# Fitting a minibinder to a CIA30 family protein

The surface this binder covers, on a CIA30 family protein from Cognatishimia, is a patch of strands bearing aromatic and arginine side chains. Around it lie a short helix with a valine and a methionine, a loop of asparagines and glycines, and a loop carrying a proline and a tryptophan.

Target sequence: MTMTLKAGAMIGFLTVAAGEARADLWIETFDAEAQQRWSYVQDGVMGGVSDGDLTFEEADGASFARLKGRVSTDNNGGFIQFRAGIRGGLPSETEALRLRVKGNGESYYVFVRTTDRKRPWHSYRASFTATEDWRIVDLDLASFTASHAELPQTFTPENITGIGFVAYGRDFDADLLVSDLGLVMAQ

The starting binder has 67 residues in four helices: MDEKEFEELKKDAGKDSKEAEKLMDEALKAQLKDNKAETQKILKKLYKIMSEDQIQRLRKLVLDFFA

Folding the sequences together gives this model.
């Protein structure tokens, strides 16, 4: 599944209530077609034993993706996730990813892949906490850290090739709801 | 770190099996192209021919292939 930034579709989602931050752009609002854009992956692909699911739900006027399950580090595993490809990168003015999220109080990651990826394990990562109430989280692109020392320490938004929401790296119960993914743009 | 450990595992596995060495290279190529199904297929072949110690080392390395 690949998210494509097409002018017509993405512009149509920008008309949020007056008074929203200027230059914000919602690129995923989890509409009826979202399940065609996002892929669920768990560590069973490499022999892990985490067990979860990705569902697309509506409640209380919000539509969202829900990543729910048990993350286990047994068998050297430790993730459940959903991710989408980004065709053509993000606009050069992008300063942050904006999330609208809710969950069970645990910490989760956004993993970003870029054109700098020389090995399958290369990504850039930022964490956030999914509180029990809906909230907006801004993840500054400058705050993402390279997974490995051989990667450049920074990346540009034009070079982004994929974004993933990941429950990762420890034993815990995951329950993450994501209703929107957007961009915070420089003025 | 993962680069060095991957190369060390490949060298060790290659002493026991040239097929294992080849499959490890193929897994890297497949996953760089985001070919999850092919990568998983290759890993299953590797798990059948590697020692238990080598399998445990490989699993640690490939966790981040997919995350």
């Amino acid at each position: 599944m690949t998210m494509t930034l097409k002018a017509g579709a993405m512009i149509g989602f920008l008309t949020v209530a007056a008074g929203e931050a200027r230059a914000d752009l919602w690129i995923e609002t989890f509409d009826a077609e979202a399940q065609q854009r996002w892929s669920y992956v768990q560590d069973g692909v490499m022999g892990g034993v985490s067990d979860g699911d990705l569902t697309f739900e509506e409640a209380d006027g919000a539509s969202f993706a829900r990543l729910k399950g048990r993350v286990s580090t047994d068998n050297n595993g430790g993730f459940i996730q959903f991710r989408a490809g980004i065709r053509g990168g993000l606009p050069s003015e992008t300063e942050a990813l904006r999330l609208r999220v809710k969950g069970n109080g645990e910490s989760y990651y956004v993993f970003v892949r870029t054109t700098d990826r020389k090995r399958p394990w290369h990504s850039y990562r930022a964490s956030f906490t999914a509180t029990e109430d809906w909230r907006i989280v801004d993840l500054d692109l400058a705050s993402f850290t390279a997974s490995h020392a051989e990667l450049p320490q920074t990346f540009t938004p034009e070079n982004i090739t994929g974004i993933g929401f990941v429950a990762y790296g420890r034993d815990f119960d995951a329950d993450l709801l994501v209703s929107d993914l957007g961009l915070v743009m420089a003025q | 770190m993962d680069e060095k450990e991957f190369e060390e595992l490949k060298k060790d596995a290659g002493k026991d099996s040239k097929e294992a060495e080849k499959l490890m290279d193929e897994a890297l190529k497949a996953q760089l192209k985001d070919n999850k199904a092919e990568t998983q297929k290759i890993l299953k072949k590797l798990y059948k021919i590697m020692s238990e110690d080598q399998i445990q080392r490989l699993r640690k390395l490939v966790l981040d292939f997919f995350a």

All structures and binding effects here are computed predictions, not laboratory measurements. Each mutant is made from the incumbent, the best design so far, and compared with it.

## Around M46 and away from the target

Problem. Binder V62, in helix 4, rests against target M46. Does V62L help or hurt?

Solution. It helps predicted binding, and the mutant becomes the incumbent. L62 still meets M46, and its longer reach may fit the flexible methionine better. Other contacts shift too: binder E7 gains a salt bridge to target R119, while binder D34 loses one to target R117. The benefit may therefore involve more than local packing.

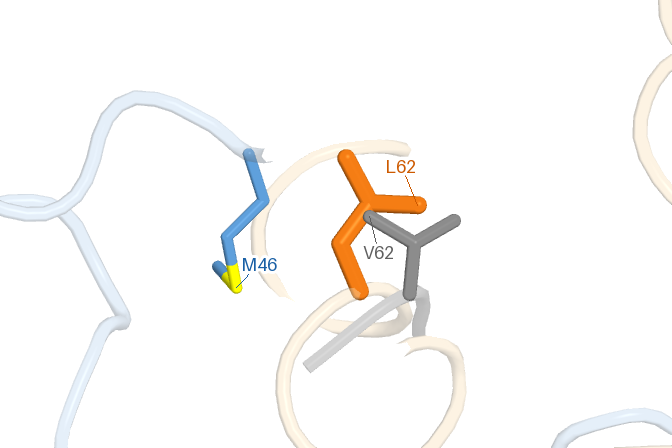
V62L beside target M46, with the old side chain in gray, the new one in orange and target residues in blue. In every panel, a dashed line is a polar contact in that particular model; the discussion ignores those that don't recur across predictions.

Problem. Binder K48, in helix 3, has no lasting contact with the target. Does K48A improve complementarity at the interface?

Solution. No, predicted binding is about unchanged, and the incumbent stays. Alanine makes no steady contact either, so this lysine's length and charge seem to contribute little.

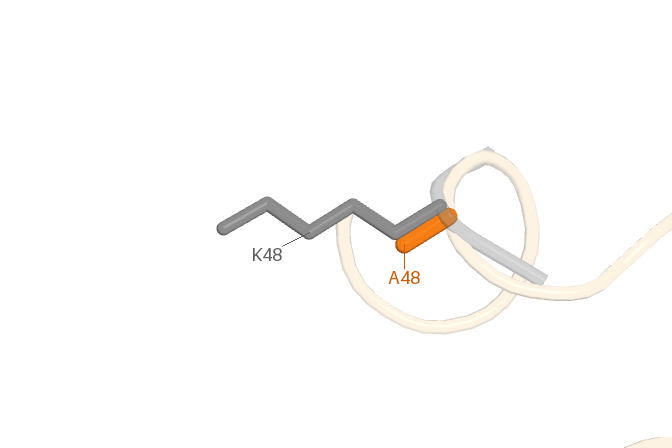
K48A, with no target residue near enough to draw.

Problem. Binder D12, in helix 1, also sits clear of the target. Would you say D12E hurts or helps binding?

Solution. It hurts, by the prediction, and is dropped. E12 stays clear as well, but elsewhere the salt bridge from binder E7 to target R119 goes, as does a hydrogen bond from binder Q40 to the backbone of target V45. Other contacts form, and why one extra methylene should matter here is unclear.

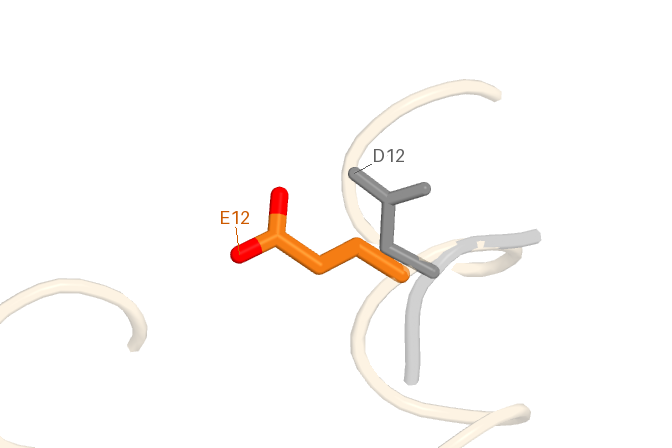
D12E, with no target residue in range.

Problem. Binder A37, early in helix 3, makes no steady target contact. Does A37K help or hurt?

Solution. Neither: modelled binding is much the same, so A37 stays. The lysine finds no steady partner, and its charge probably remains in solvent.

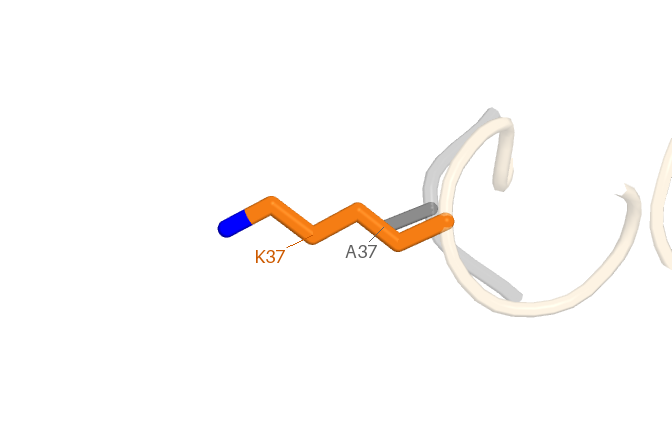
A37K, with no target residue close enough to show.

## The F79 patch and the flanking loops

Problem. Binder L63, in helix 4, lies against target G77, G78, F79 and Y168. Does L63Y improve the fit?

Solution. No, predicted binding worsens sharply, and the mutant is set aside. It cannot be placed on the target with confidence. Glycines let a side chain approach the target's backbone closely, and a space that suits leucine probably cannot take a long, rigid ring with a polar tip.

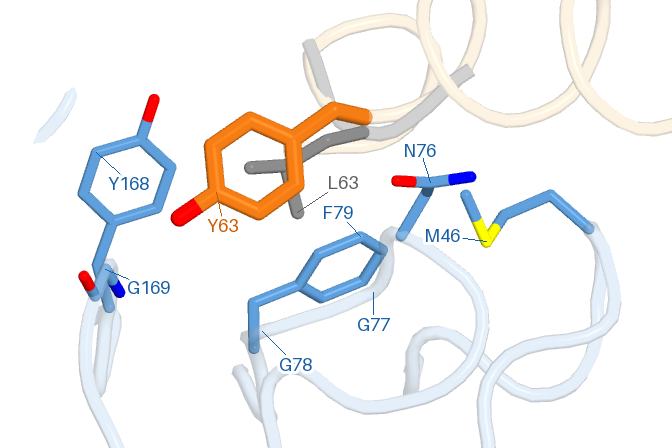
L63Y among target M46, N76, G77, G78, F79, Y168 and G169.

Problem. Binder D2, ahead of helix 1, touches target W121 and H148 and hydrogen-bonds to the histidine. Say whether D2P hurts or helps.

Solution. It hurts predicted binding badly, so D2 stays. Proline still touches both residues but loses the hydrogen bond. It also removes a negative charge and stiffens the backbone, and any of these changes could be responsible.

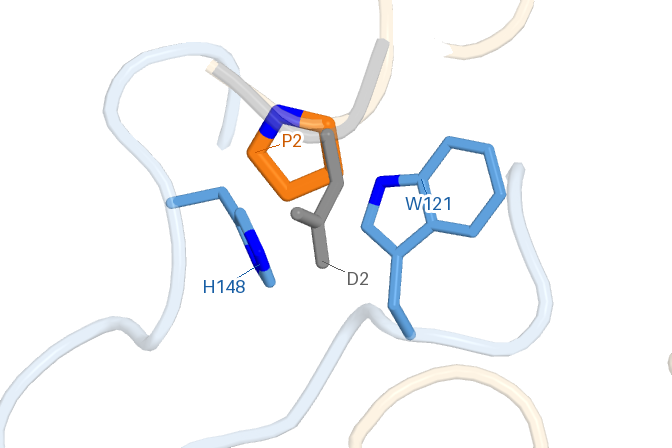
D2P next to target W121 and H148.

Problem. Binder L28, in helix 2, leans on target P120 and W121. Does L28A help or hurt?

Solution. Neither, in the prediction, and L28 is retained. Alanine keeps P120 but no longer reaches W121, while binder Q31 and D34 gain polar contacts with target R117. These may compensate, or the leucine's contact with W121 may simply be worth little.

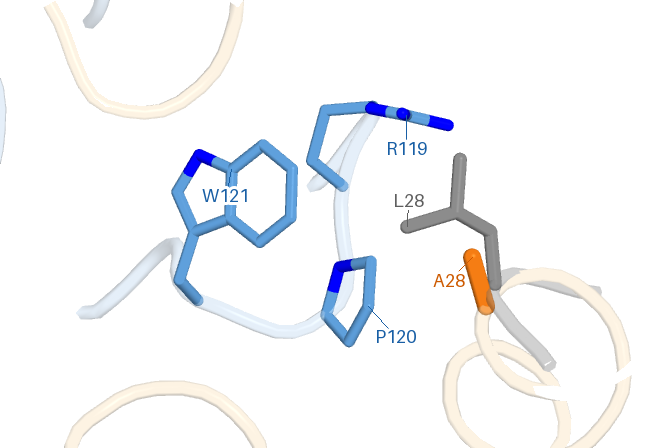
L28A near target R119, P120 and W121.

Problem. Binder Q31, in helix 2, rests on target P120. Does Q31D improve complementarity?

Solution. No, predicted binding is far worse, and the incumbent stands. No reliable binding pose emerges. The loop's arginines might seem to invite an acid, but the residue this position touches is a nonpolar proline. A short, charged side chain probably fits poorly there, and aspartate also tends to destabilize helices.

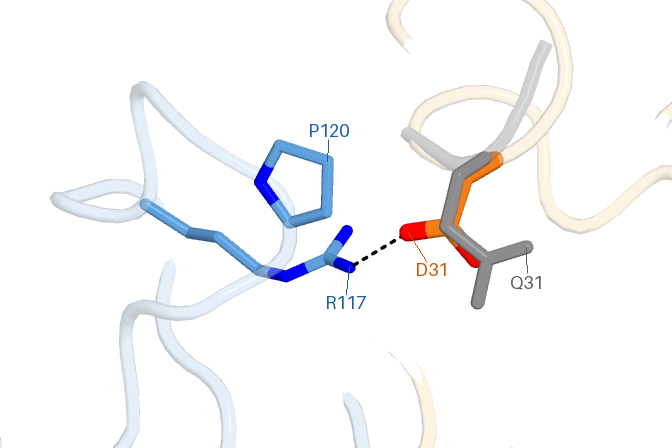
Q31D near target R117 and P120.

Problem. Binder K60, in helix 4, only grazes target N76. Would you expect K60L to hurt or help?

Solution. It hurts modelled binding greatly and is not kept. Leucine does settle against N76, while binder Q40 loses its hydrogen bond to the backbone of target V45. A nonpolar side chain may be a poor neighbor for asparagine, though the contacts hardly account for so large a loss.

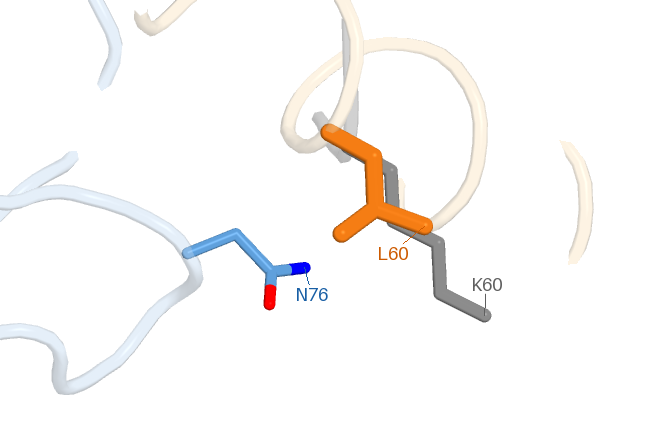
K60L beside target N76.

Problem. Return to binder Q31 and its contact with target P120. Does Q31M help or hurt?

Solution. It helps predicted binding, and this mutant is the new incumbent. M31 lies against target W121, as do binder M1 and L32 now. M1 also takes over from binder D2 at target H148, hydrogen-bonding through its backbone. Methionine is flexible, nonpolar and at home in a helix, so it plausibly suits the tryptophan ring where aspartate suited this loop poorly.

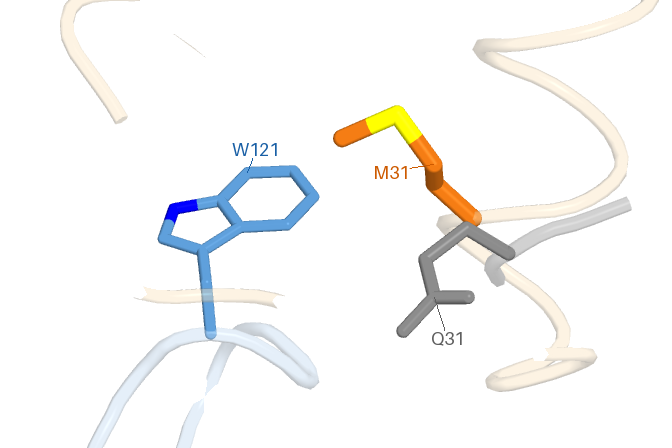
Q31M beside target W121, with the old binder laid onto the new pose.

## The binder's outlying positions

Problem. The incumbent now carries V62L and Q31M, and binder K48 still has no steady target contact. Does K48A improve the interface in this setting?

Solution. No, computed binding is essentially level, and K48 stays. Alanine again has no partner. Binder R59 loses its hydrogen bond to the backbone of target M46 at no evident cost, which suggests that this bond alone is not decisive.

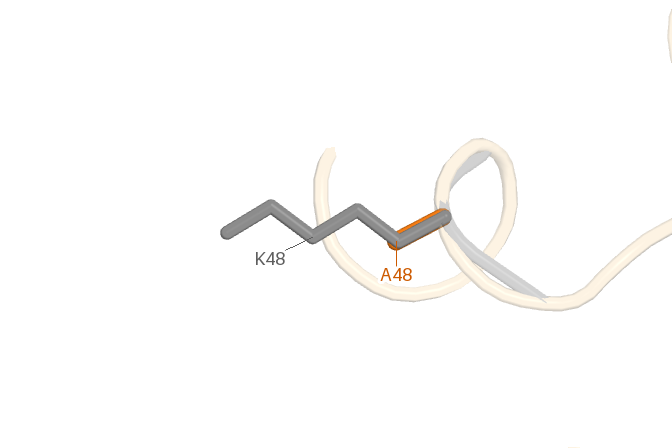
K48A in the design carrying M31, with no target residue in range.

Problem. Binder A37 likewise remains out of contact. Say whether A37K now hurts or helps.

Solution. Neither, by the prediction, so the incumbent is unchanged. K37 makes no steady contact. Binder K36 no longer sits close to the like charge of target R113, but that brings no clear gain.

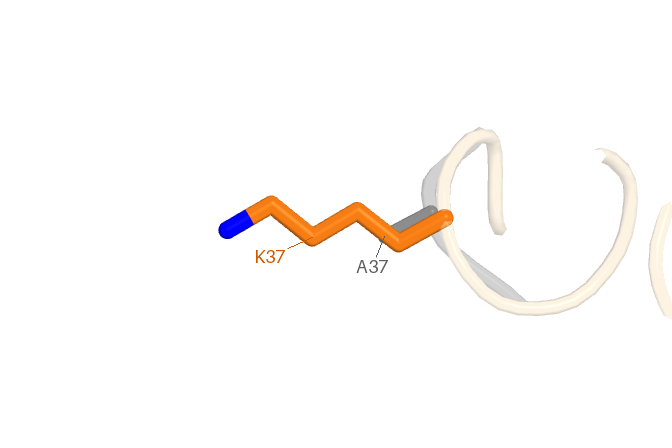
A37K in the design carrying M31, with no target residue near enough to draw.

Problem. Binder D12 is still clear of the target. Does D12E help or hurt this incumbent?

Solution. It hurts predicted binding, this time severely, and is dropped. E12 has no steady contact, yet binder M1, E3 and L32 leave target W121, binder F6 moves onto it, and binder L28 and M31 meet target P120. The effect is presumably indirect, perhaps through how helix 1 sits within the binder.

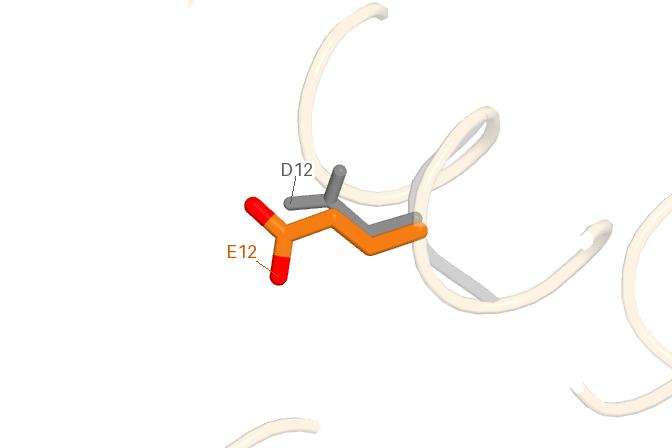
D12E, with the old binder laid onto the new pose and no target residue in range.

## The C-terminal helix and the M46 contact

Problem. Binder F65, in helix 4, fits against target P120 and W121. Does F65W improve complementarity?

Solution. No, modelled binding falls a long way, and F65 stays. Tryptophan keeps both contacts and adds a backbone hydrogen bond to target R113. However, binder M1 and E3 lose target W121, and binder D2 replaces M1 at target H148. The larger ring probably disturbs the group of side chains sharing W121.

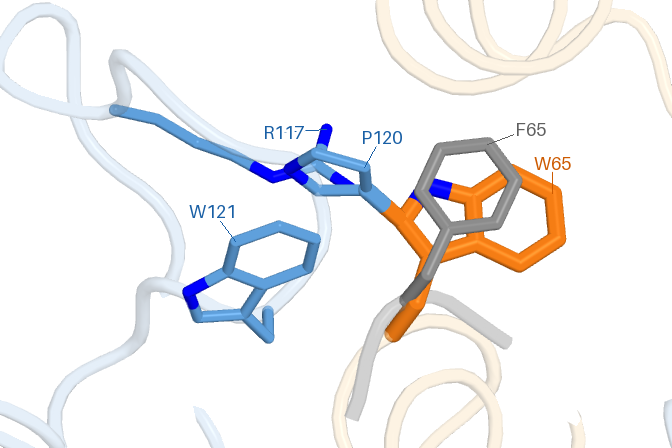
F65W near target R117, P120 and W121.

Problem. In this incumbent, binder K60 lies against target N76. Would you say K60E hurts or helps?

Solution. It hurts predicted binding heavily and is discarded. Glutamate still touches N76, but binder M1, E3 and L32 come away from target W121. Both leucine and glutamate fare badly here, so polarity alone is not enough. Lysine's positive charge or long reach may matter, although it shows no salt bridge to the target.

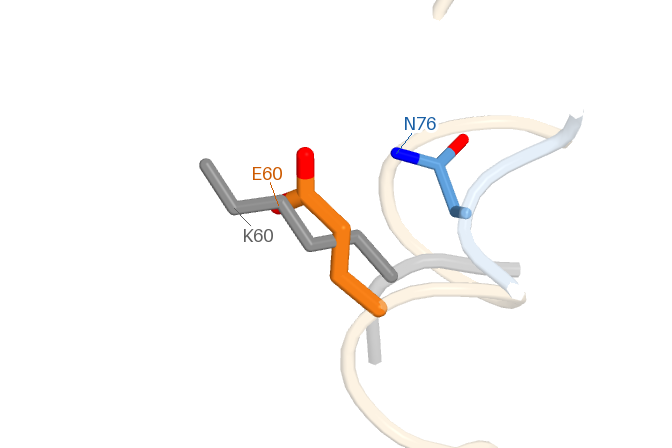
K60E beside target N76.

Problem. Binder R59, in helix 4, touches target M46, G47 and N75 and hydrogen-bonds to the backbone of M46. Does R59I help or hurt?

Solution. It hurts the prediction severely, so R59 stays. The mutant has no dependable pose on the target. Isoleucine is short, branched near the backbone and unable to hydrogen-bond through its side chain, so it probably cannot span these residues or suit their exposed polar groups.

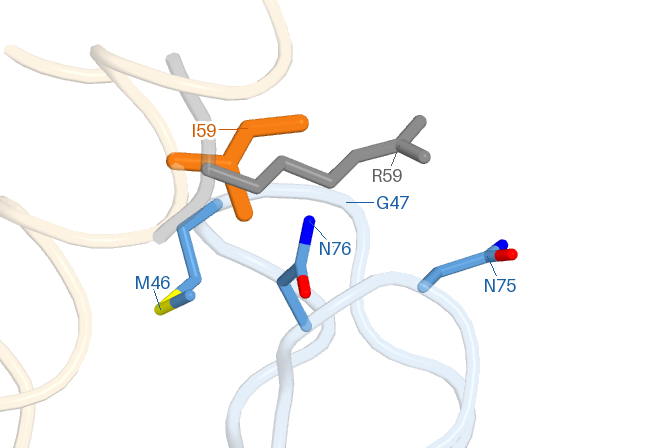
R59I near target M46, G47, N75 and N76.

Problem. Binder Y47, in helix 3, lies against target M46 and hydrogen-bonds to its backbone. Does Y47M improve the fit?

Solution. No, predicted binding worsens, and the tyrosine is kept. Methionine holds no steady contact with the target. Tyrosine likely serves twice here, offering a ring for packing and a hydroxyl for the backbone.

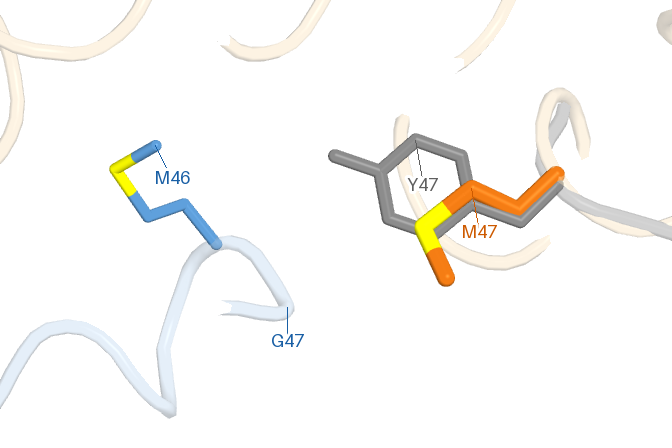
Y47M near target M46 and G47.

Problem. Binder F66, at the end of helix 4, nestles among target V45, M46 and F79, and its backbone hydrogen-bonds to target Q81. Say whether F66Y hurts or helps.

Solution. It hurts predicted binding by a wide margin, and the incumbent stands. Tyrosine keeps the same contacts, while binder M1, E3 and L32 lose target W121. The added hydroxyl gains no hydrogen bond to the target, and accommodating it in this nonpolar pocket may cost water contacts or shift the binder.

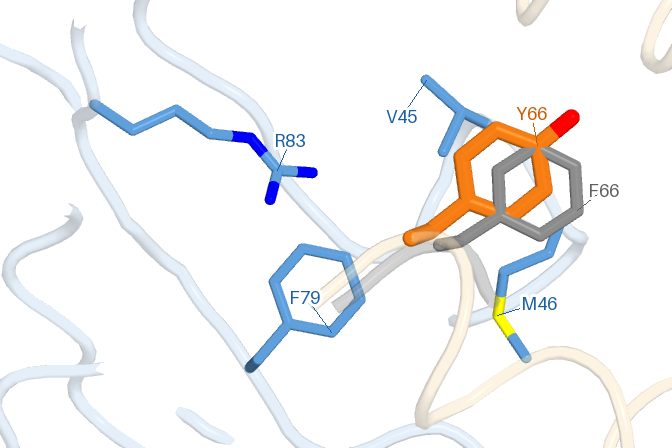
F66Y among target V45, M46, F79 and R83.

## The whole interface

The best design carries V62L and Q31M. It is predicted to bind far better than the starting binder, with a confidently modelled interface.

Final sequence: MDEKEFEELKKDAGKDSKEAEKLMDEALKAMLKDNKAETQKILKKLYKIMSEDQIQRLRKLLLDFFA

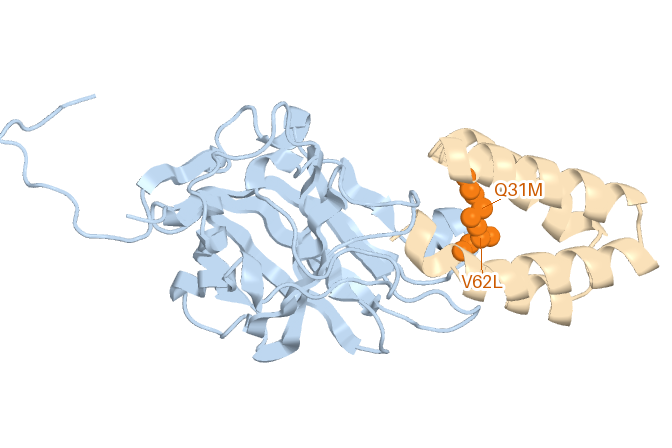
The final complex, with the target in pale blue, the binder in pale orange and the side chains that differ from the start as orange spheres.

The predictions favor a closely fitted, nonpolar core on binder helix 4: L63 against target G77, F79 and Y168, F65 against target P120 and W121, and F66 among target V45, M46 and F79. A larger ring or an added hydroxyl at these positions is best avoided, judging by the mutants tried. Leucine is preferred to valine at binder position 62, although its own contact with target M46 does not persist in the final model.

At target W121, the predictions favor flexible, nonpolar company, with methionine at binder position 31 alongside M1 and L32. Aspartate at 31 is strongly disfavored.

Around target M46, N75 and N76, they favor long side chains with polar ends: binder Y47, R59 and K60. Binder E3, D34 and D64 pair with target R119, R117 and R125 in the model, though these acids are untested by mutation. Binder positions 37 and 48 tolerate the changes tried, as does 28 in an earlier design. Proline at 2 and glutamate at 12 are disfavored, and the latter shows that a position away from the target can still matter to predicted binding.